An aspartate in a loop, touched by three basic residues of the starting nanobody, marks this site on the ferredoxin subunit of a Pseudomonadota non-heme iron oxygenase. Every structure and binding outcome here comes from computation rather than measurement.

Target: MSAWTDIGAAADLADSARLLAEIDGYYLQCVQVGGDLYAFEDRCTHDDAPLDDAEIEGREIICPRHGSRFCLRTGAALTPPAYEPLRIFEVRQHGDRIEVRAP

Starting binder: EVQVVESGGGLVQPGGSLRLSCAASGFTFNEFISRMAWYRQAPGNQHERVAIIFIGGSTDYRDSVKGRFTISRDNAKNTGYLQMNSLKSEDTAVYYCATLVLREGRYAIAKKYWGQGTQVTVSS

This is the structural model for those sequences.
């Protein structure tokens, strides 16, 4: 059973900032979109490009190298060239902290 | 707080060259530029990333500009550059500099800052 890990303050997600963390060997990012929290591996599954500078449109993150789109909620690869999903982490706000848990 | 300003755009003939600059300022003590990228947007098109340079100096380019464009950065000045050679009419666009700024701590906070854009026009 994975433990919850504190990765930063909820206030640090303001103004489209992102939290970056390493948990159990995974590099992940956490974002807040429309009041919802999302945490996922910071790696495009097509070519391993980092996604920490990737654009977010609605609830999709877009790999800037070849334009693969992923659903933030499920990790699903929505457009080619990626077809493998992003790894999704459980995420919660606990008090004023953001916590994540490895799957 | 962090501000990004592009310069160096203009009108140039096909085959010509331009050098764009991207100056970033307003950092706090523990903030640094992890990467700088140039995007461009032509009217009616989605914007596209044309080049990126990481703090360690590695780079990546869109296939359509490889061999013609060179991205570089001067970390001491928080300034990046895009040298554009052998320009073609299809390179006509507004070019935007984007910087990914990290603030270090126990966990990193990343935020992307955009400039206002600089027009590049390639025409006879």
């Amino acid at each position: 059973m994975s433990a919850w890990t504190d990765i930063g303050a909820a206030a640090d997600l303001a103004d489209s900032a992102r939290l970056l963390a390493e948990i159990d060997g995974y590099y992940l990012q956490c974002v807040q979109v429309g009041g919802d929290l999302y945490a996922f591996e910071d790696r495009c599954t097509h070519d391993d490009a980092p996604l920490d500078d990737a654009e977010i449109e609605g609830r999709e993150i877009i790999c800037p190298r070849h334009g693969s789109r992923f659903c933030l909620r499920t990790g699903a690869a929505l457009t080619p060239p990626a077809y493998e999903p992003l790894r999704i982490f459980e995420v919660r706000q606990h008090g004023d902290r953001i916590e994540v848990r490895a799957p | 707080e962090v501000q990004v300003v592009e310069s160096g755009g203009g009108l140039v003939q096909p085959g010509g060259s331009l050098r764009l600059s991207c100056a970033a300022s307003g950092f706090t003590f523990n903030e640094f530029i992890s990467r700088m990228a140039w995007y461009r947007q032509a009217p009616g098109n989605q914007h596209e990333r044309v080049a990126i340079i990481f703090i360690g100096g590695s780079t990546d380019y869109r296939d359509s500009v490889k061999g013609r464009f060179t991205i570089s950065r001067d970390n001491a000045k928080n300034t990046g550059y895009l040298q554009m050679n052998s320009l073609k009419s299809e390179d006509t666009a507004v070019y935007y500099c984007a910087t990914l700024v990290l603030r270090e701590g126990r966990y990193a906070i990343a935020k992307k800052y955009w400039g206002q854009g600089t027009q590049v026009t390639v025409s006879s």

Numbering runs sequentially along each chain, without an antibody scheme. The aspartate is target D53, near the acidic D52 and E55. The binder's CDR3 loop pairs with the target strand at R18 and L20 and reaches two more target acids, D12 and D15. All changes are to the binder, and the baseline is the best design so far.

## Mutant 1

In D60->E/L100->I/A110->K, the original aspartate salt-bridges target R65, the leucine touches target D52, and the alanine hydrogen-bonds through its backbone to target R18 while resting against L20. Predicted affinity moves downward. No reliable pose emerges; lysine may be too long for the space beside the strand.

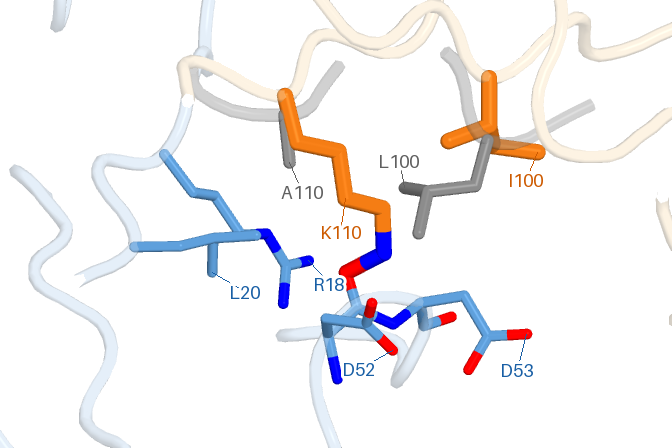
A110->K and L100->I are shown near target R18, L20, D52 and D53, with old side chains gray, new ones orange and target residues blue. The close-ups each come from a single predicted structure, whose polar contacts are dashed; only those that persist from model to model count as bonds in the text.

## Mutant 2

Consider A108->W/K111->L, where the alanine pairs with the backbone of target L20 and the lysine salt-bridges target D15. Computed affinity is lowered, and the binder cannot be placed confidently. Added bulk or lost charge could be responsible.

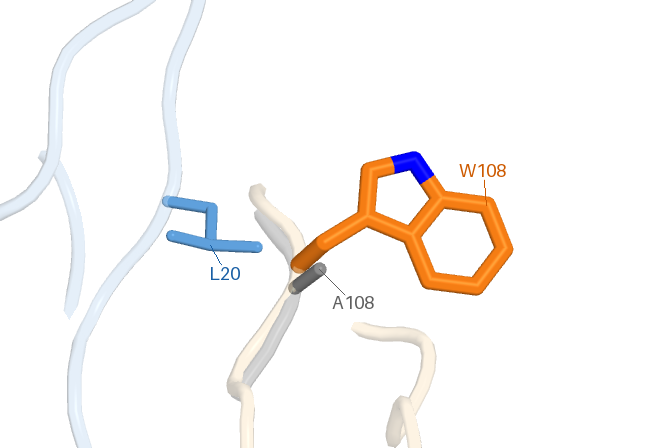
A108->W is shown beside target L20.

## Mutant 3

Y107->E/I109->H/K111->M replaces residues touching target I7, D12 and D15, respectively. The modelled grip loosens greatly, leaving no dependable pose. Adding an acid and removing a base probably suits this acidic surface poorly.

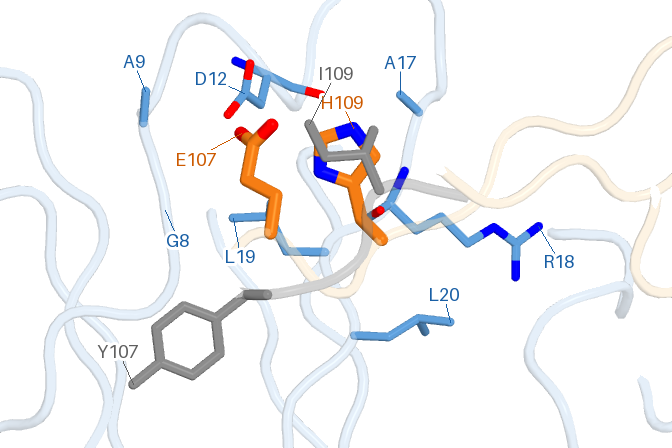
Y107->E and I109->H are overlaid on the baseline pose near target G8, D12 and L19.

## Mutant 4

F54->Y/A108->Y alters a ring lying against target P50 and the backbone partner of target L20. It is predicted to make a tighter binder and becomes the baseline. Both tyrosines keep the old contacts, which leaves the gain unexplained at these positions.

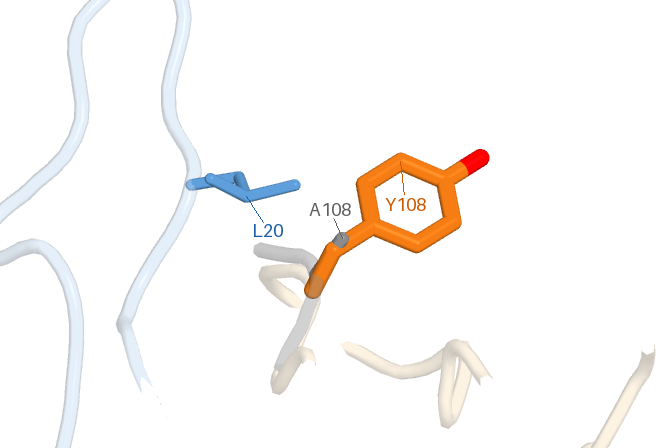
A108->Y is shown beside target L20.

## Mutant 5

In R35->W/Y107->R, the old arginine salt-bridges target D52. The tyrosine, in this baseline, covers target I7, G8 and L19 and hydrogen-bonds to D12 and the A9 backbone. The computed effect on binding is a large reduction, with no trustworthy pose. Tryptophan cannot form the salt bridge, and arginine may replace the ring's packing poorly.

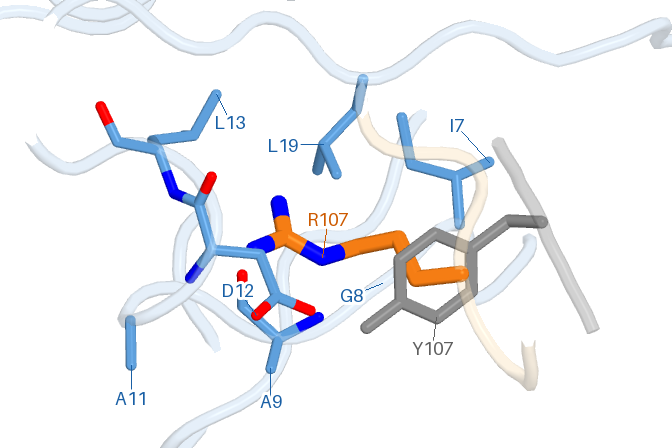
Y107->R is overlaid on the baseline pose near target I7, G8, D12 and L19.

## Mutant 6

R35->W/D60->N/Y107->R repeats those changes and also neutralizes the partner of target R65. The binder is expected to show a large loss in affinity against the baseline. Its placement is again uncertain, and the shared changes obscure any effect of the asparagine.

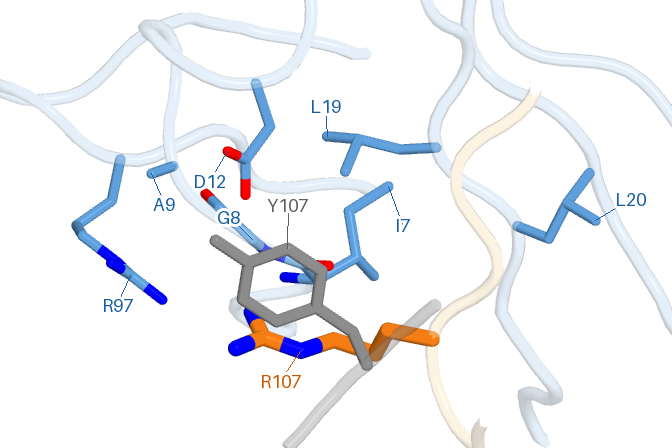
Y107->R is shown near target I7, D12, L19 and R97.

## Mutant 7

K111->H/K112->N replaces lysines that salt-bridge target D15 and E55; the second also hydrogen-bonds to the target D53 backbone. Predicted affinity moves downward. The histidine still touches D15, while the asparagine only grazes D53. Losing both salt bridges is a plausible cause.

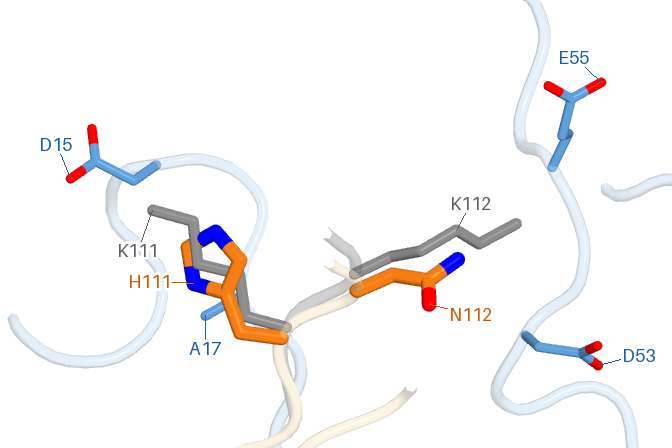
K111->H/K112->N is shown with target D15, A17, D53 and E55.

## Mutant 8

Consider R35->Y/I109->P/K111->D, which alters partners of target D52, D12 and D15, respectively. Modelled affinity is lowered, and the pose shifts. The tyrosine touches target P50 and hydrogen-bonds to D52, and the proline meets target R18 and D53. The new aspartate has no stable partner, perhaps because target D15 repels it.

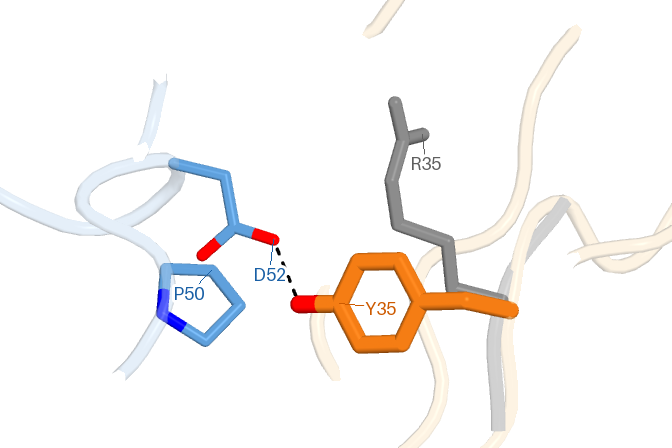
R35->Y is shown near target P50 and D52, with the old binder overlaid on the new pose.

## Mutant 9

I109->R replaces a hydrophobic side chain resting against target D12. The predicted grip tightens, and this mutant becomes the baseline. Arginine keeps that contact, hydrogen-bonds to the D12 backbone and reaches target A17. A long hydrogen-bond donor apparently suits this polar spot better than isoleucine.

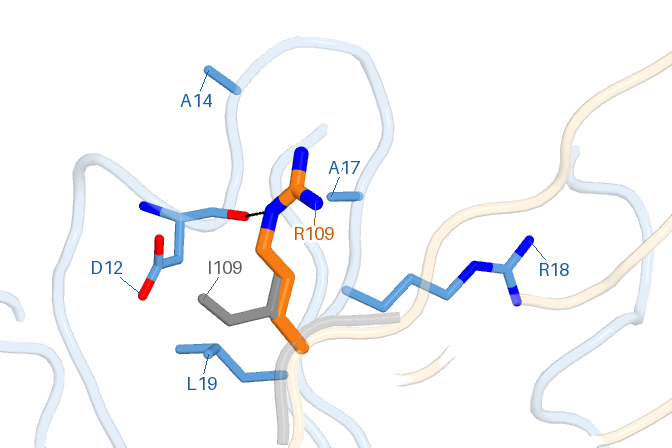
I109->R is shown with target D12, A14 and A17.

## Mutant 10

L100->Y/Y107->W/K112->H alters the leucine against target D52, the ring over target I7 and L19, and the lysine linking target D53 and E55. The prediction is a much looser binder, without a settled pose. The larger rings may crowd the interface, and histidine offers less reach and charge than lysine.

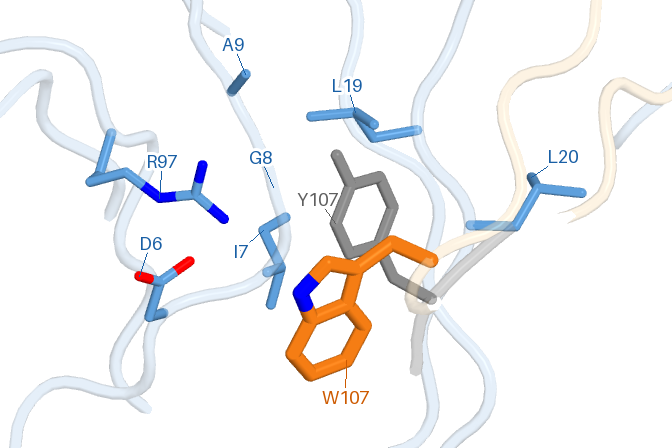
Y107->W is shown near target I7, G8, L19 and R97.

## Mutant 11

R35->G/Y107->I/K111->F replaces the arginine bridging to target D52, the tyrosine bonded to target A9 and D12, and the lysine against target D15 and A17. The effect on modelled binding is a large reduction. No convincing pose remains, plausibly because three polar groups disappear together.

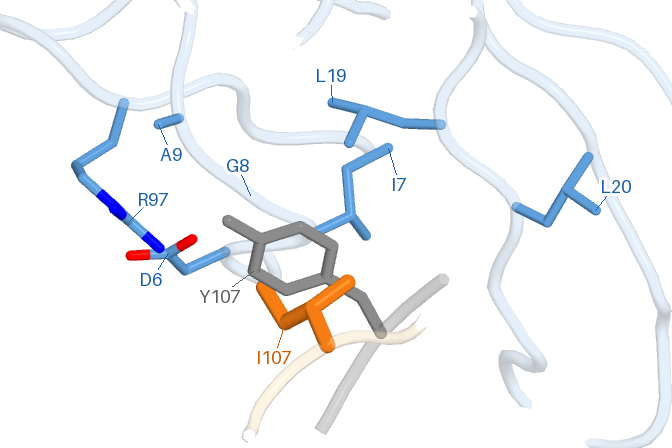
Y107->I is overlaid on the baseline pose near target I7, G8, A9 and L19.

## Mutant 12

In I52->V/L102->I/E104->A, the original isoleucine grazes target D53, and the other two residues lack lasting contacts. The binder shows a predicted gain in affinity and becomes the baseline. Of the new residues, only I102 brushes the target, at L20. Elsewhere, binder R35 gains a salt bridge to target D53, while binder Y107 loses its bond to target A9. Removing a negative charge may help, but no single change can be credited.

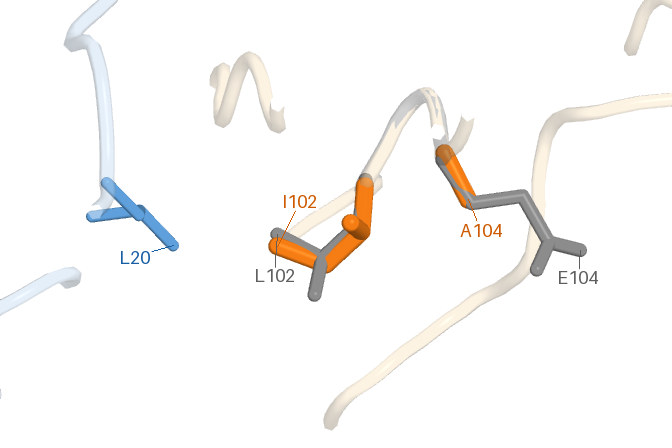
L102->I and E104->A are shown with target L20.

## Mutant 13

R35->Y alone replaces the arginine that now bridges target D52 and D53. Computed affinity moves sharply downward, and no reliable pose is found. This single change isolates position 35 and suggests that the paired acids need a positive partner.

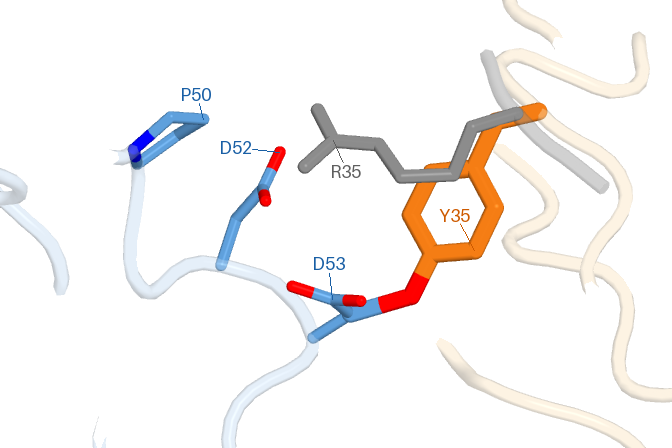
R35->Y is shown with target P50, D52 and D53.

## Mutant 14

Consider K111->R/K112->H, where the first lysine touches target D15 and A17 and the second bonds to the target D53 backbone. Predicted affinity is greatly lowered. The arginine gains a salt bridge to D15, but the histidine touches D53 without the hydrogen bond. Binder H47 also loses its packing against target E55, and binder R109 its bond to target D12. These losses seem to outweigh the new bridge.

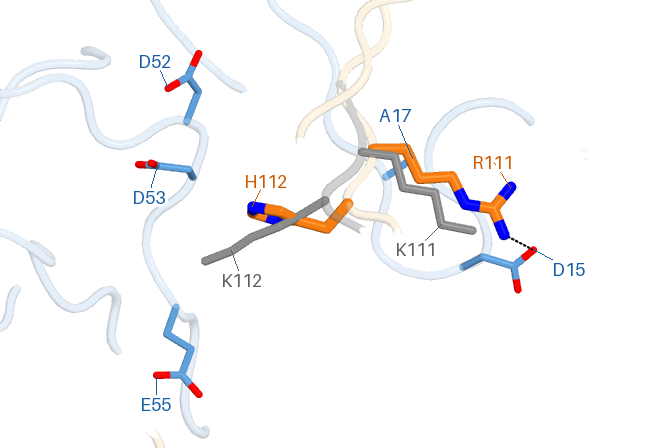
K111->R/K112->H is shown with target D15, A17, D53 and E55.

## Mutant 15

Y54->F/Y107->M replaces one tyrosine that skims target P50 and another that covers target I7, G8 and L19 and bonds to D12. The computed grip loosens greatly. Phenylalanine rests against P50, and binder K111 regains its bridge to target D15, but methionine keeps only I7 and G8. Its lost contacts may explain the drop, although the reversion at 54 could contribute.

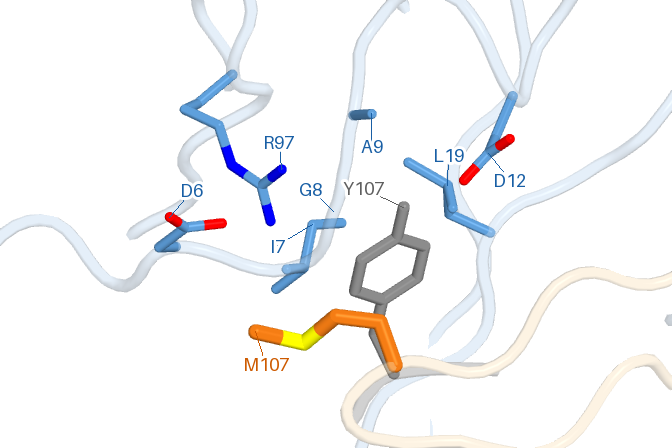
Y107->M is shown with target I7, G8, D12 and L19.

## Mutant 16

L100->N/R109->N alters the leucine against target D52 and D53 and the arginine bonded to target D12. It is expected to make a much looser binder, whose placement is unresolved. Asparagine probably supplies neither leucine's packing surface nor arginine's reach.

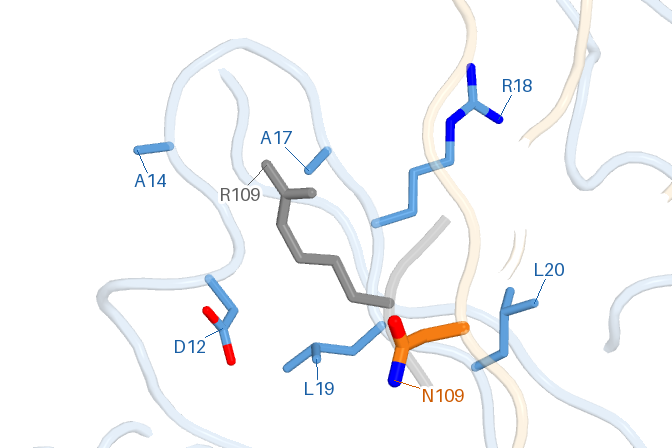
R109->N is overlaid on the baseline pose near target D12, A14 and A17.

## Mutant 17

Y107->H/K112->I replaces the hydrogen-bond partners of target D12 and the target D53 backbone. The predicted effect on binding is roughly neutral, so the baseline stays. Histidine lies against target D6, I7 and G8, bonding to the I7 backbone and to R97. Isoleucine still touches D53, and binder W114 now meets target E55. The new contacts may offset those lost.

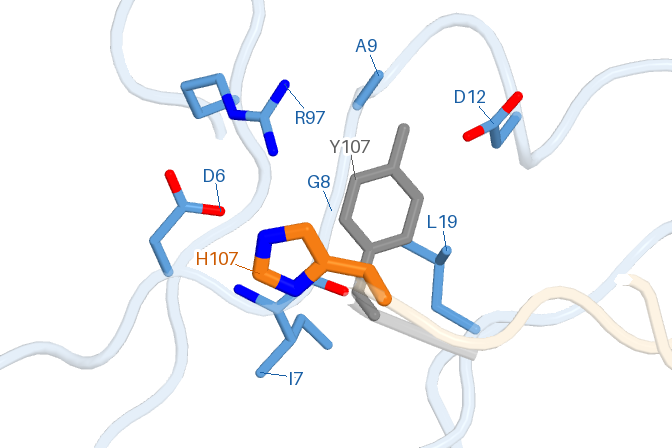
Y107->H is shown with target D6, I7, G8 and R97.

## The resulting design

The best design is mutant 12, carrying I52->V/F54->Y/L102->I/E104->A/A108->Y/I109->R. Its predicted binding is far better than that of the starting binder, with moderate confidence in the modelled interface.

Final binder: EVQVVESGGGLVQPGGSLRLSCAASGFTFNEFISRMAWYRQAPGNQHERVAVIYIGGSTDYRDSVKGRFTISRDNAKNTGYLQMNSLKSEDTAVYYCATLVIRAGRYYRAKKYWGQGTQVTVSS

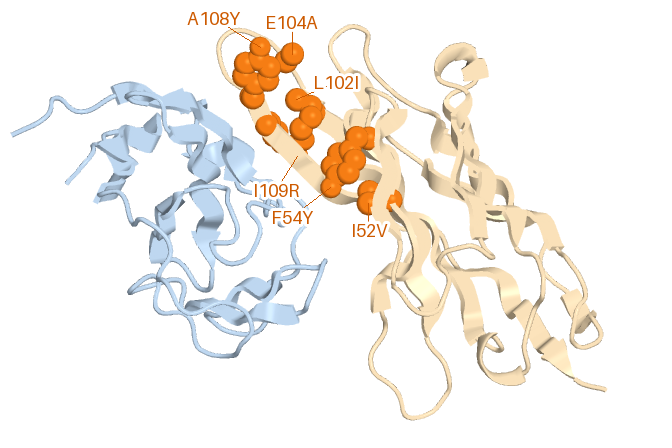
The final complex is shown with the target pale blue, the binder pale orange and the changed side chains as orange spheres.

The predictions favor a binder that meets the target's acids with basic side chains. Binder R35 has the clearest support, bridging target D52 and D53 with binder L100 packed alongside. Binder R49 and D60 add salt bridges to target D53 and R65, respectively, though neither is tested alone.

In CDR3, the models favor backbone pairing from binder positions 108 and 110 to target L20 and R18, with tyrosine accommodated at 108 and alanine retained at 110. Arginine is preferred at 109, beside target D12. Position 107 appears to suit a modest ring that can hydrogen-bond, either tyrosine or possibly histidine. Lysines remain the best-supported choices at 111 and 112, although isoleucine at 112 is tolerated alongside H107.

The predictions argue most directly against giving up the arginine at 35. Less certainly, because the changes come in groups, they disfavor acids at 107 or 111, non-aromatic residues or tryptophan at 107, lysine at 110 and histidine at 112.